# Fitting an antibody to the acidic helices of a MafI immunity protein

How does a binder cover a greasy surface that is surrounded by negative charge? This site on a MafI family immunity protein from Gammaproteobacteria sets exposed hydrophobic side chains among glutamates and aspartates, so burying the first kind risks stripping water from the second.

The target: MNSDDLRRELALSKFFNGDSSLNDAVQGLSQDEKKMCIESAFEQEAIRLGIEVWELTLTLISESPEELKCLTMEFHREVAEMVEMDWNDYCHLNGIND

The starting antibody Fv: VH: EVQLVESGGGLVQPGGSLRLSCAASGFTISSHNISWVRQAPGKGLEWVSVITRRGRIQYADSVKGRFTISRHNSKNTLYLQMNSLRAEDTAVYYCARLRAGAAVWGQGTTVTVSS VL: DIVMTQSPSFLSASVGDRVTITCRASQGFSNTLAWYQQKPGKAPKLLIYATSNLQSGVPSRFSGSGSGTEFTLTISSLQPEDFATYYCQQAKSNFRYTFGQGTKLEIK

A model of the two together, with the target as the first chain:
């Protein structure tokens, strides 16, 4: 499991453990059904907050606003490297002030 | 002129192995991220694996543990070692540089896994 | 884990029609989405990169737009040579790439 998978699993765990209604809703479900229910609720929470799922993931695993900013920039630099895009062009494309 | 050319496809039985090659010309293969992308008959494109210019490697879950990507920089060539082949691995295999504004694809090599 | 879903999966249209193909991501990402055209027996050809940038040599009737989870490819006036299958492609974190399932465009 790569580091992004580990971050997602940690975020889902924190999200699940912090939501008593979700804990009740998954009682009696199979492991696969529980996972699908939690993932669906996580996506709905991102929608409710007006943010993307990757942003909610980083928000939940971050211990400070400074760490959230660092992880967010790390995410963007990795995507720019994947597509081999000039960093300034990438920042312009995505509305990022570096 | 930049070009990618795949080779090494063929007919193989389930559980068999095959090694694909992708020769690059007109650019240095180790200076870019190069992927394998496959397409089963009548189906869509499926990304398989990448090796980055910094040497990082990633696989699709469907092939992880069975396929190994590598490159030989002095030969300017990318490889895909495919082990424990299954019927669902039957596809045309493309080598591709998925760079923004400068994508390059080979013409593909066909792998058929059949008993 | 990101899933790219294209709409429609099949489309039949006449020469001169305006055609729109949508690609929806299960999770929002960056605006690095690309569109490819693939004709039978050929490798894919890049049409649009970074959401809205037209690749050199691609006719201006092709355009792209969108952000976040929803992206569109538009052909303003369909031509006979536009018969093809169209794929969106997203780069996501940890150097994993994903393609939409494709939209087959048939010309009446």
């Amino acid at each position: 499991m790569n580091s992004d998978d580990l971050r997602r699993e940690l975020a889902l765990s924190k999200f699940f453990n912090g939501d008593s209604s979700l804990n009740d809703a998954v009682q009696g479900l199979s492991q696969d059904e529980k996972k699908m229910c939690i993932e669906s609720a996580f996506e709905q929470e991102a929608i409710r907050l007006g943010i993307e799922v990757w942003e909610l993931t980083l928000t939940l695993i971050s211990e400070s606003p400074e760490e959230l900013k660092c992880l967010t920039m790390e995410f963007h630099r990795e995507v720019a490297e994947m597509v081999e895009m000039d960093w300034n062009d990438y920042c312009h494309l995505n509305g990022i002030n570096d | 002129e930049v070009q990618l050319v795949e080779s090494g496809g063929g007919l193989v039985q389930p559980g068999g192995s095959l090694r694909l090659s992708c020769a690059a010309s007109g650019f240095t293969i180790s200076s870019h991220n190069i992927s394998w992308v496959r397409q089963a008959p009548g189906k869509g494109l499926e990304w398989v694996s990448v090796i980055t210019r910094r040497g990082r490697i990633q696989y699709a879950d469907s092939v992880k543990g069975r396929f190994t990507i590598s490159r030989h920089n002095s030969k300017n060539t990318l490889y895909l070692q495919m082990n424990s082949l299954r019927a669902e691995d039957t596809a045309v295999y493309y080598c591709a540089r998925l760079r923004a504004g400068a994508a390059v694809w080979g013409q593909g090599t066909t792998v058929t896994v059949s008993s | 884990d990101i899933v790219m879903t294209q709409s429609p999966s099949f489309l039949s249209a006449s020469v001169g029609d305006r055609v729109t193909i949508t690609c929806r991501a299960s999770q929002g990402f960056s605006n690095t989405l690309a569109w490819y055209q693939q004709k039978p027996g050929k490798a894919p050809k890049l049409l649009i990169y970074a959401t809205s940038n037209l690749q050199s040599g691609v006719p201006s009737r092709f355009s792209g737009s969108g952000s976040g989870t929803e992206f569109t490819l538009t052909i303003s006036s369909l031509q006979p040579e536009d018969f093809a299958t169209y794929y969106c492609q997203q780069a996501k974190s940890n150097f994993r790439y994903t393609f939409g399932q494709g939209t087959k465009l048939e010309i009446k």

Residues are numbered sequentially along each chain. All structures and binding effects here come from computation, not measurement.

At the start, heavy-chain arginines pair with target E78, E81 and E84, while the light chain covers target F75, V79, M82 and V83. Each trial alters the reference, the best design so far.

## The aromatic residues over target M82

Are heavy-chain L98→F and light-chain F95→W together predicted to be enhancing, neutral or detrimental? Enhancing. The tryptophan lies against target E78, E81 and M82, as the phenylalanine did, and heavy-chain residue 98 still only grazes target M82 and V83. Heavy-chain R99 gains a salt bridge to target E84, while heavy-chain R54 loses one to target E81. The broader indole may cover the helix better, but neither substitution can be credited alone. Both enter the reference.

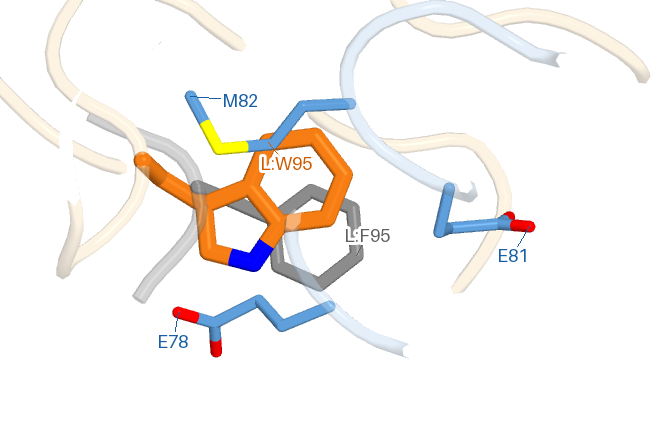
Light-chain F95→W beside target E78, E81 and M82, with the old side chain gray, the new one orange and the target blue. Throughout, dashed lines are the polar contacts of just the one model drawn; the text counts only contacts that most of the models share.

Does light-chain W95→F with Y97→W gain or lose predicted affinity? It loses a great deal. The smaller ring at 95 keeps target M82 but gives up E78 and E81. Tryptophan at 97 also rests on target M82, without the tyrosine's hydrogen bond to its backbone. Either loss could contribute.

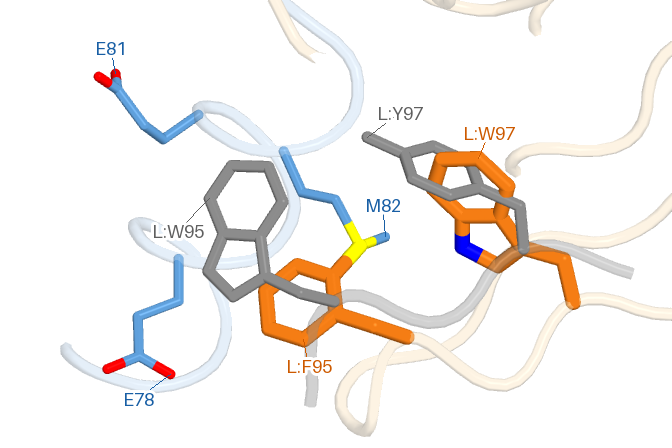
Light-chain W95→F and Y97→W with target E78, E81 and M82.

## The first light-chain loop and target V83

Would you expect light-chain N31→D and T32→N to loosen the hold? Yes, sharply, in the prediction. Aspartate loses the asparagine's hydrogen bond to the target L93 backbone, as fits a side chain with no donor. At 32, threonine's packing against target V83 and Y90 gives way to glancing contacts, perhaps because an amide suits this nonpolar patch poorly.

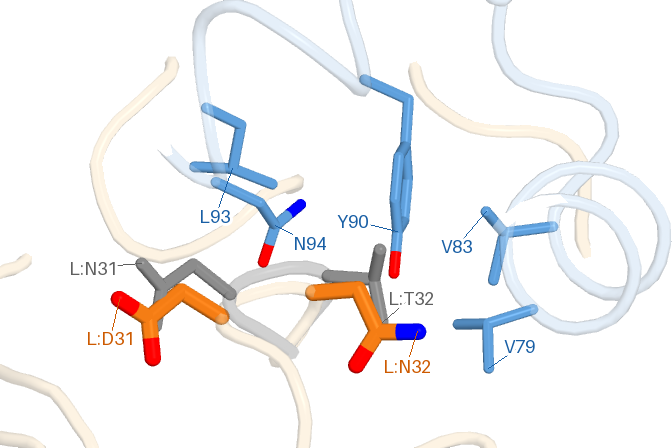
Light-chain N31→D and T32→N near target V79, V83, Y90, L93 and N94.

What affinity change is expected from heavy-chain Q58→L and F98→A with light-chain T32→S? A large decrease. The variant has no reliable docking position, so its contacts are unknown. The heavy-chain residues had only brushed the target, whereas light-chain T32 lay against target V83 and Y90. Losing its methyl group, or the bulk of heavy-chain F98, might leave the loops poorly supported.

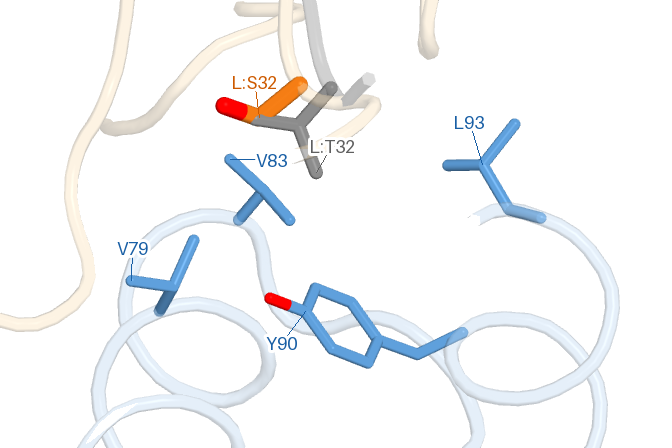
Light-chain T32→S laid onto the reference pose, with target V79, V83, Y90 and L93.

## The light-chain loops around target F75

Would light-chain S93→R with R96→Y be predicted to bind less well than the reference? No, about as well. Unlike the serine, the arginine packs against target F75 and forms a salt bridge with D4, but it also approaches the like-charged target R7. Residue 96 stays peripheral, and two hydrogen bonds disappear elsewhere. Gains and costs may cancel, and the reference stands.

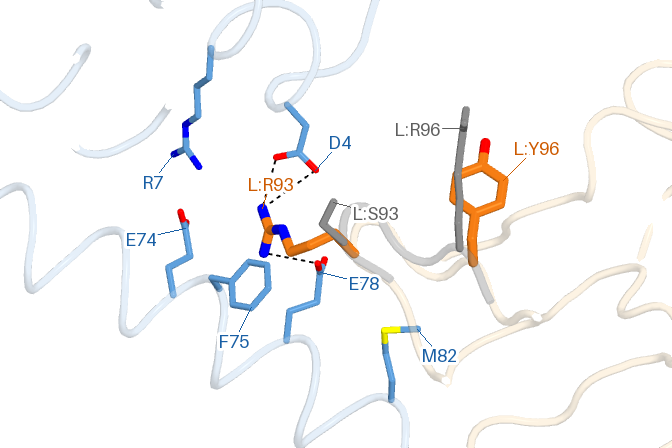
Light-chain S93→R and R96→Y among target D4, R7, E74, F75, E78 and M82.

Are light-chain S30→L, N94→L and Y97→W predicted to enhance binding, impair it or leave it alone? They enhance it. Residue 30 leaves target Y90 to nestle against W54, H76 and V79, and its backbone hydrogen-bonds to target E52. Leucine at 94 trades hydrogen bonds to target N2, D4 and E78 for packing on D4, F75 and E78. Light-chain W97 gives up the tyrosine's hydrogen bond but spans target M82 and V83.

Greater hydrophobic burial plausibly outweighs the lost polar contacts, and all three are carried forward. Y97→W has now appeared in both a loss and a gain, so its value may depend on its companions.

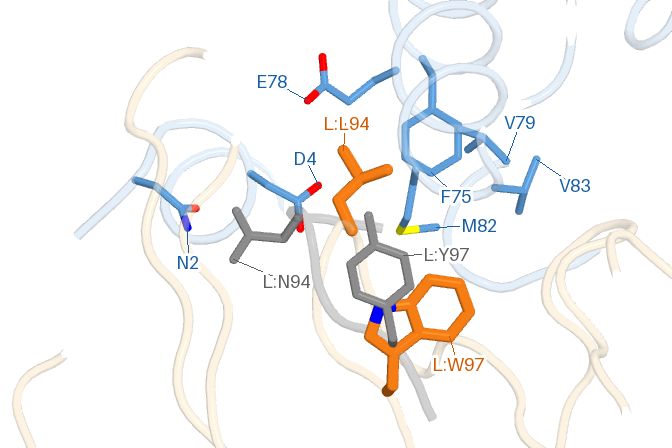
Light-chain N94→L and Y97→W with target N2, D4, F75, E78, V79, M82 and V83.

Is affinity predicted to rise or fall with light-chain L30→G, L94→G and W95→F? It falls steeply, and no dependable pose emerges. Glycine removes the side chains that covered target W54, F75 and V79, and it probably makes both loops floppier. Phenylalanine cannot donate the hydrogen bond that light-chain W95 now makes to target E78.

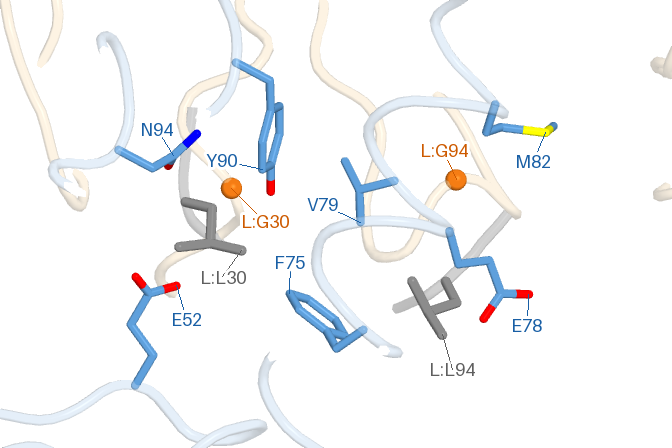
Light-chain L30→G and L94→G near target E52, F75, E78, V79, M82, Y90 and N94.

Should light-chain G28→N, T32→N and L94→R weaken the modelled grip? Yes, considerably. Asparagine at 28 adds packing on target E52, and residue 32 makes only light contact before and after. The arginine forms salt bridges with target D4 and E78 but abandons F75. Exposed ion pairs may be poor payment for uncovering an aromatic ring, though the other substitutions could share the blame.

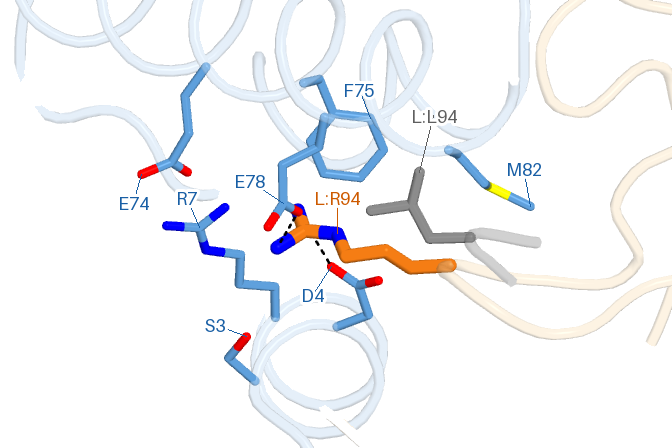
Light-chain L94→R among target S3, D4, R7, E74, F75, E78 and M82.

How is affinity expected to change with heavy-chain A102→P and light-chain L30→S and W95→F? It drops heavily, and the complex cannot be placed with confidence. Heavy-chain A102 had no lasting target contact. The light-chain changes shrink the side chains over target W54, V79 and E81, which probably costs buried surface.

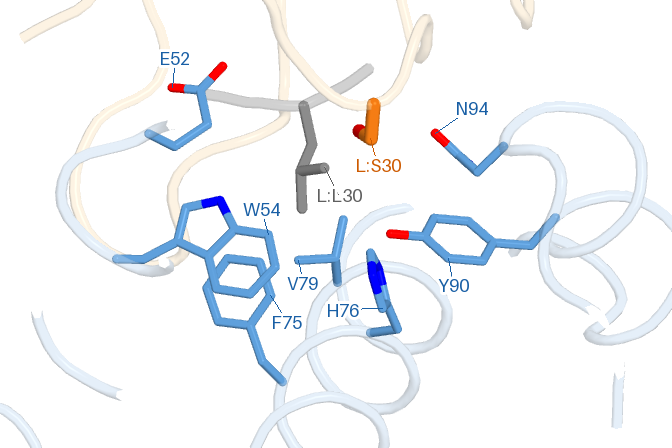
Light-chain L30→S with target E52, W54, F75, H76, V79, Y90 and N94.

Would light-chain F29→L, T32→S and S52→A bind less well than the reference in the model? Yes, far less well, again without a trustworthy pose. Of the three original residues, only F29 was firmly engaged, against target F75 and V79. Leucine is hydrophobic too, but may not replace a flat ring there.

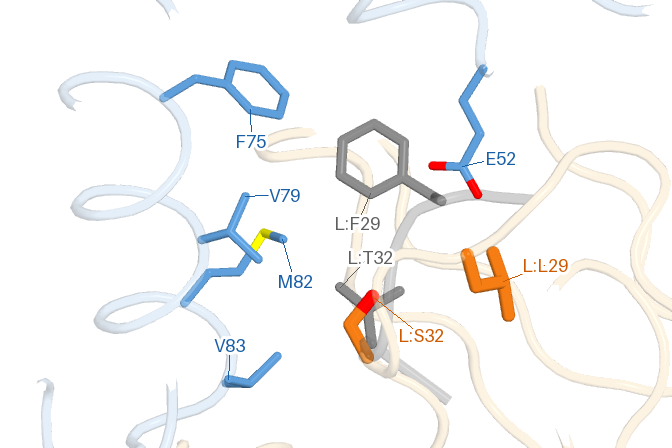
Light-chain F29→L and T32→S laid onto the reference pose, with target E52, F75, V79, M82 and V83.

## Target V79 and the amino-terminal edge

Is the computed effect of heavy-chain Q58→K with light-chain G28→Y and A91→L favorable, neutral or detrimental? Strongly detrimental. The lysine merely skims target N2, D4 and D5. The tyrosine adds packing on target E52, and the leucine reaches target V79 as well as the M82 that alanine touched. These contacts do not explain the loss, though crowding or backbone strain might.

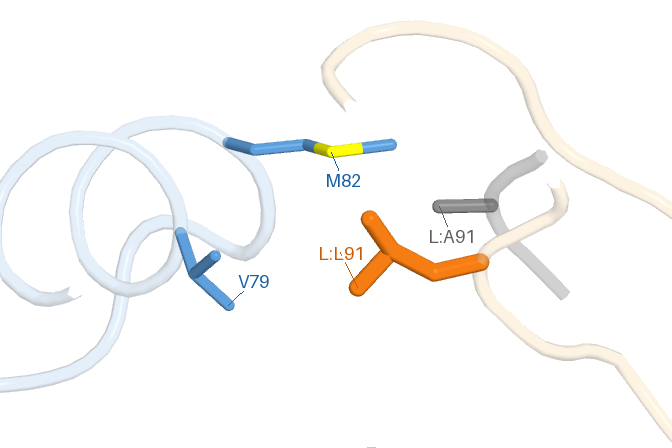
Light-chain A91→L beside target V79 and M82.

Does heavy-chain Q58→S with light-chain T32→V and L94→N gain or lose modelled affinity? It loses substantially. The serine drops a faint contact with target N2, and the valine packs more closely on target V83. Asparagine at 94 makes a backbone hydrogen bond to target D4 but gives up the leucine's packing on D4, F75 and E78, a plausible source of the loss.

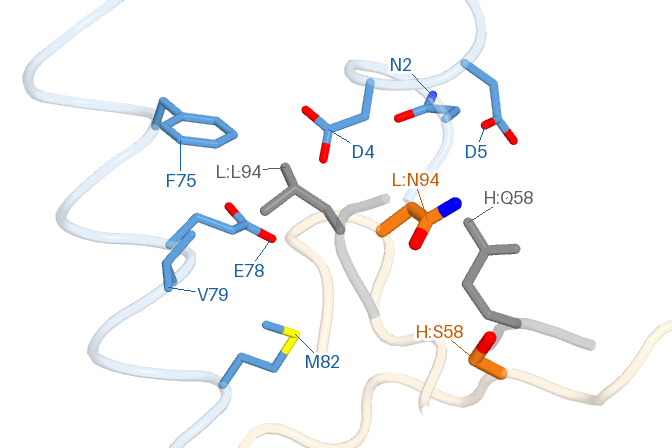
Light-chain L94→N and heavy-chain Q58→S with target N2, D4, D5, F75, E78, V79 and M82.

Would you expect light-chain Y49→V, S93→D and L94→N to slacken the hold? Yes, the predicted hold is far weaker, and the binding position is uncertain. Light-chain Y49 and S93 had little or no target contact. Aspartate brings negative charge toward an acidic surface, while asparagine again removes the leucine from target F75.

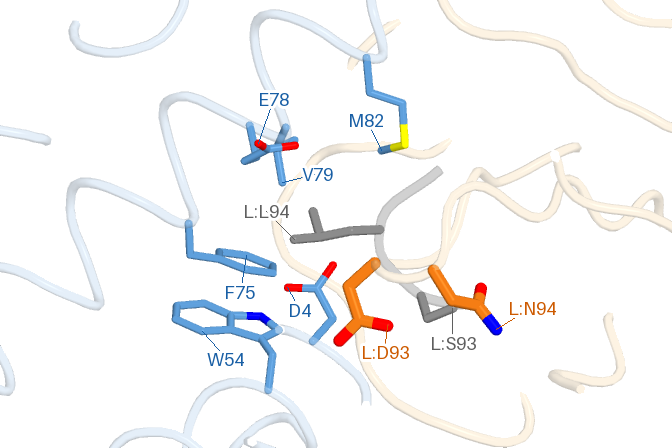
Light-chain S93→D and L94→N near target D4, W54, F75, E78, V79 and M82.

## The acidic rim

What is the expected affinity change for heavy-chain N33→Y with light-chain N53→Q and L94→P? A large decrease, with no convincing pose. Tyrosine may be too bulky where asparagine lightly met target E81 and E84. Proline could distort the loop over target F75, while light-chain N53 had no stable contact to lose.

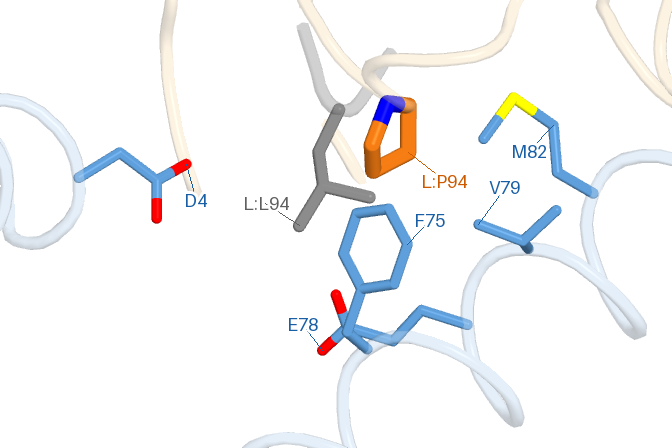
Light-chain L94→P with target D4, F75, E78, V79 and M82.

Would heavy-chain R56→P and A103→P with light-chain N53→R be predicted to bind less well than the reference? No, they would bind better. Heavy-chain residue 56 surrenders its salt bridge to target E78, and residue 103 stays clear of the target. The light-chain arginine reaches target D89, forming a salt bridge where asparagine made no steady contact. Heavy-chain A100 also gains packing on target M85, and light-chain A50 on target L93. The new ion pair may help, as may stiffening by the prolines. All three are kept.

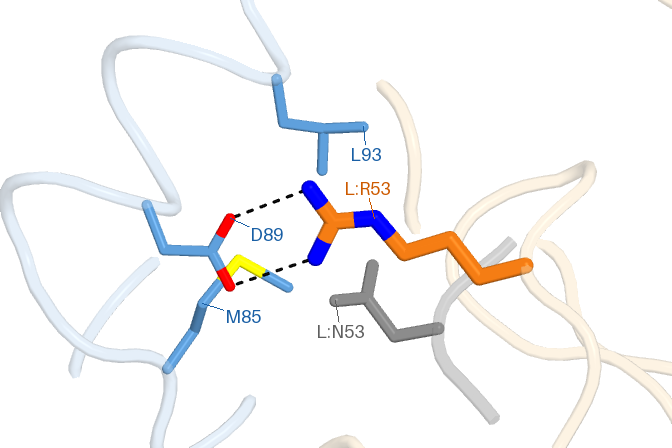
Light-chain N53→R with target M85, D89 and L93.

## What this surface wants

That last variant is the best overall, predicted to bind far better than the start and with a confidently modelled interface. It carries heavy-chain P56, F98 and P103 and light-chain L30, R53, L94, W95 and W97.

Its sequence: VH: EVQLVESGGGLVQPGGSLRLSCAASGFTISSHNISWVRQAPGKGLEWVSVITRRGPIQYADSVKGRFTISRHNSKNTLYLQMNSLRAEDTAVYYCARFRAGAPVWGQGTTVTVSS VL: DIVMTQSPSFLSASVGDRVTITCRASQGFLNTLAWYQQKPGKAPKLLIYATSRLQSGVPSRFSGSGSGTEFTLTISSLQPEDFATYYCQQAKSLWRWTFGQGTKLEIK

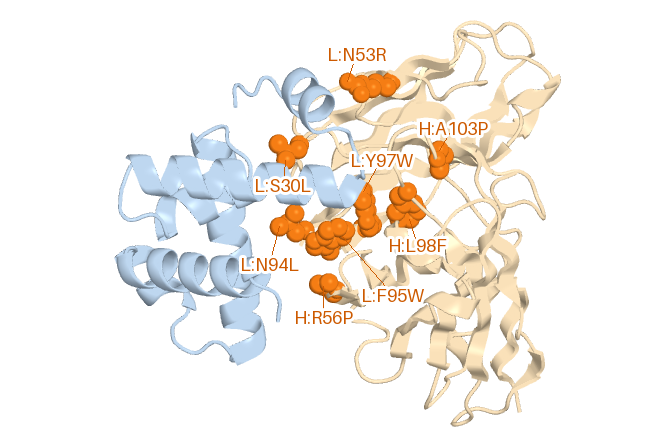
The final complex, with the target pale blue, the binder pale orange and side chains that differ from the start as orange spheres.

The predictions favor a hydrophobic center supplied by the light chain: leucine at 30 against target W54 and V79, F29 and L94 over target F75, and tryptophans at 95 and 97 around target M82. Charge fits best at the rim, where heavy-chain R53 and R54 meet target E81 and E78, and light-chain R53 and R96 meet target D89 and D5. Heavy-chain H32 and N33 hydrogen-bond to target E84.

They disfavor shrinking the central side chains or making them polar, even in exchange for salt bridges. Variants that replace light-chain T32, enlarge light-chain G28 or A91, or add an aspartate also fare badly. Since substitutions always came in groups, these are patterns across trials rather than verdicts on single residues.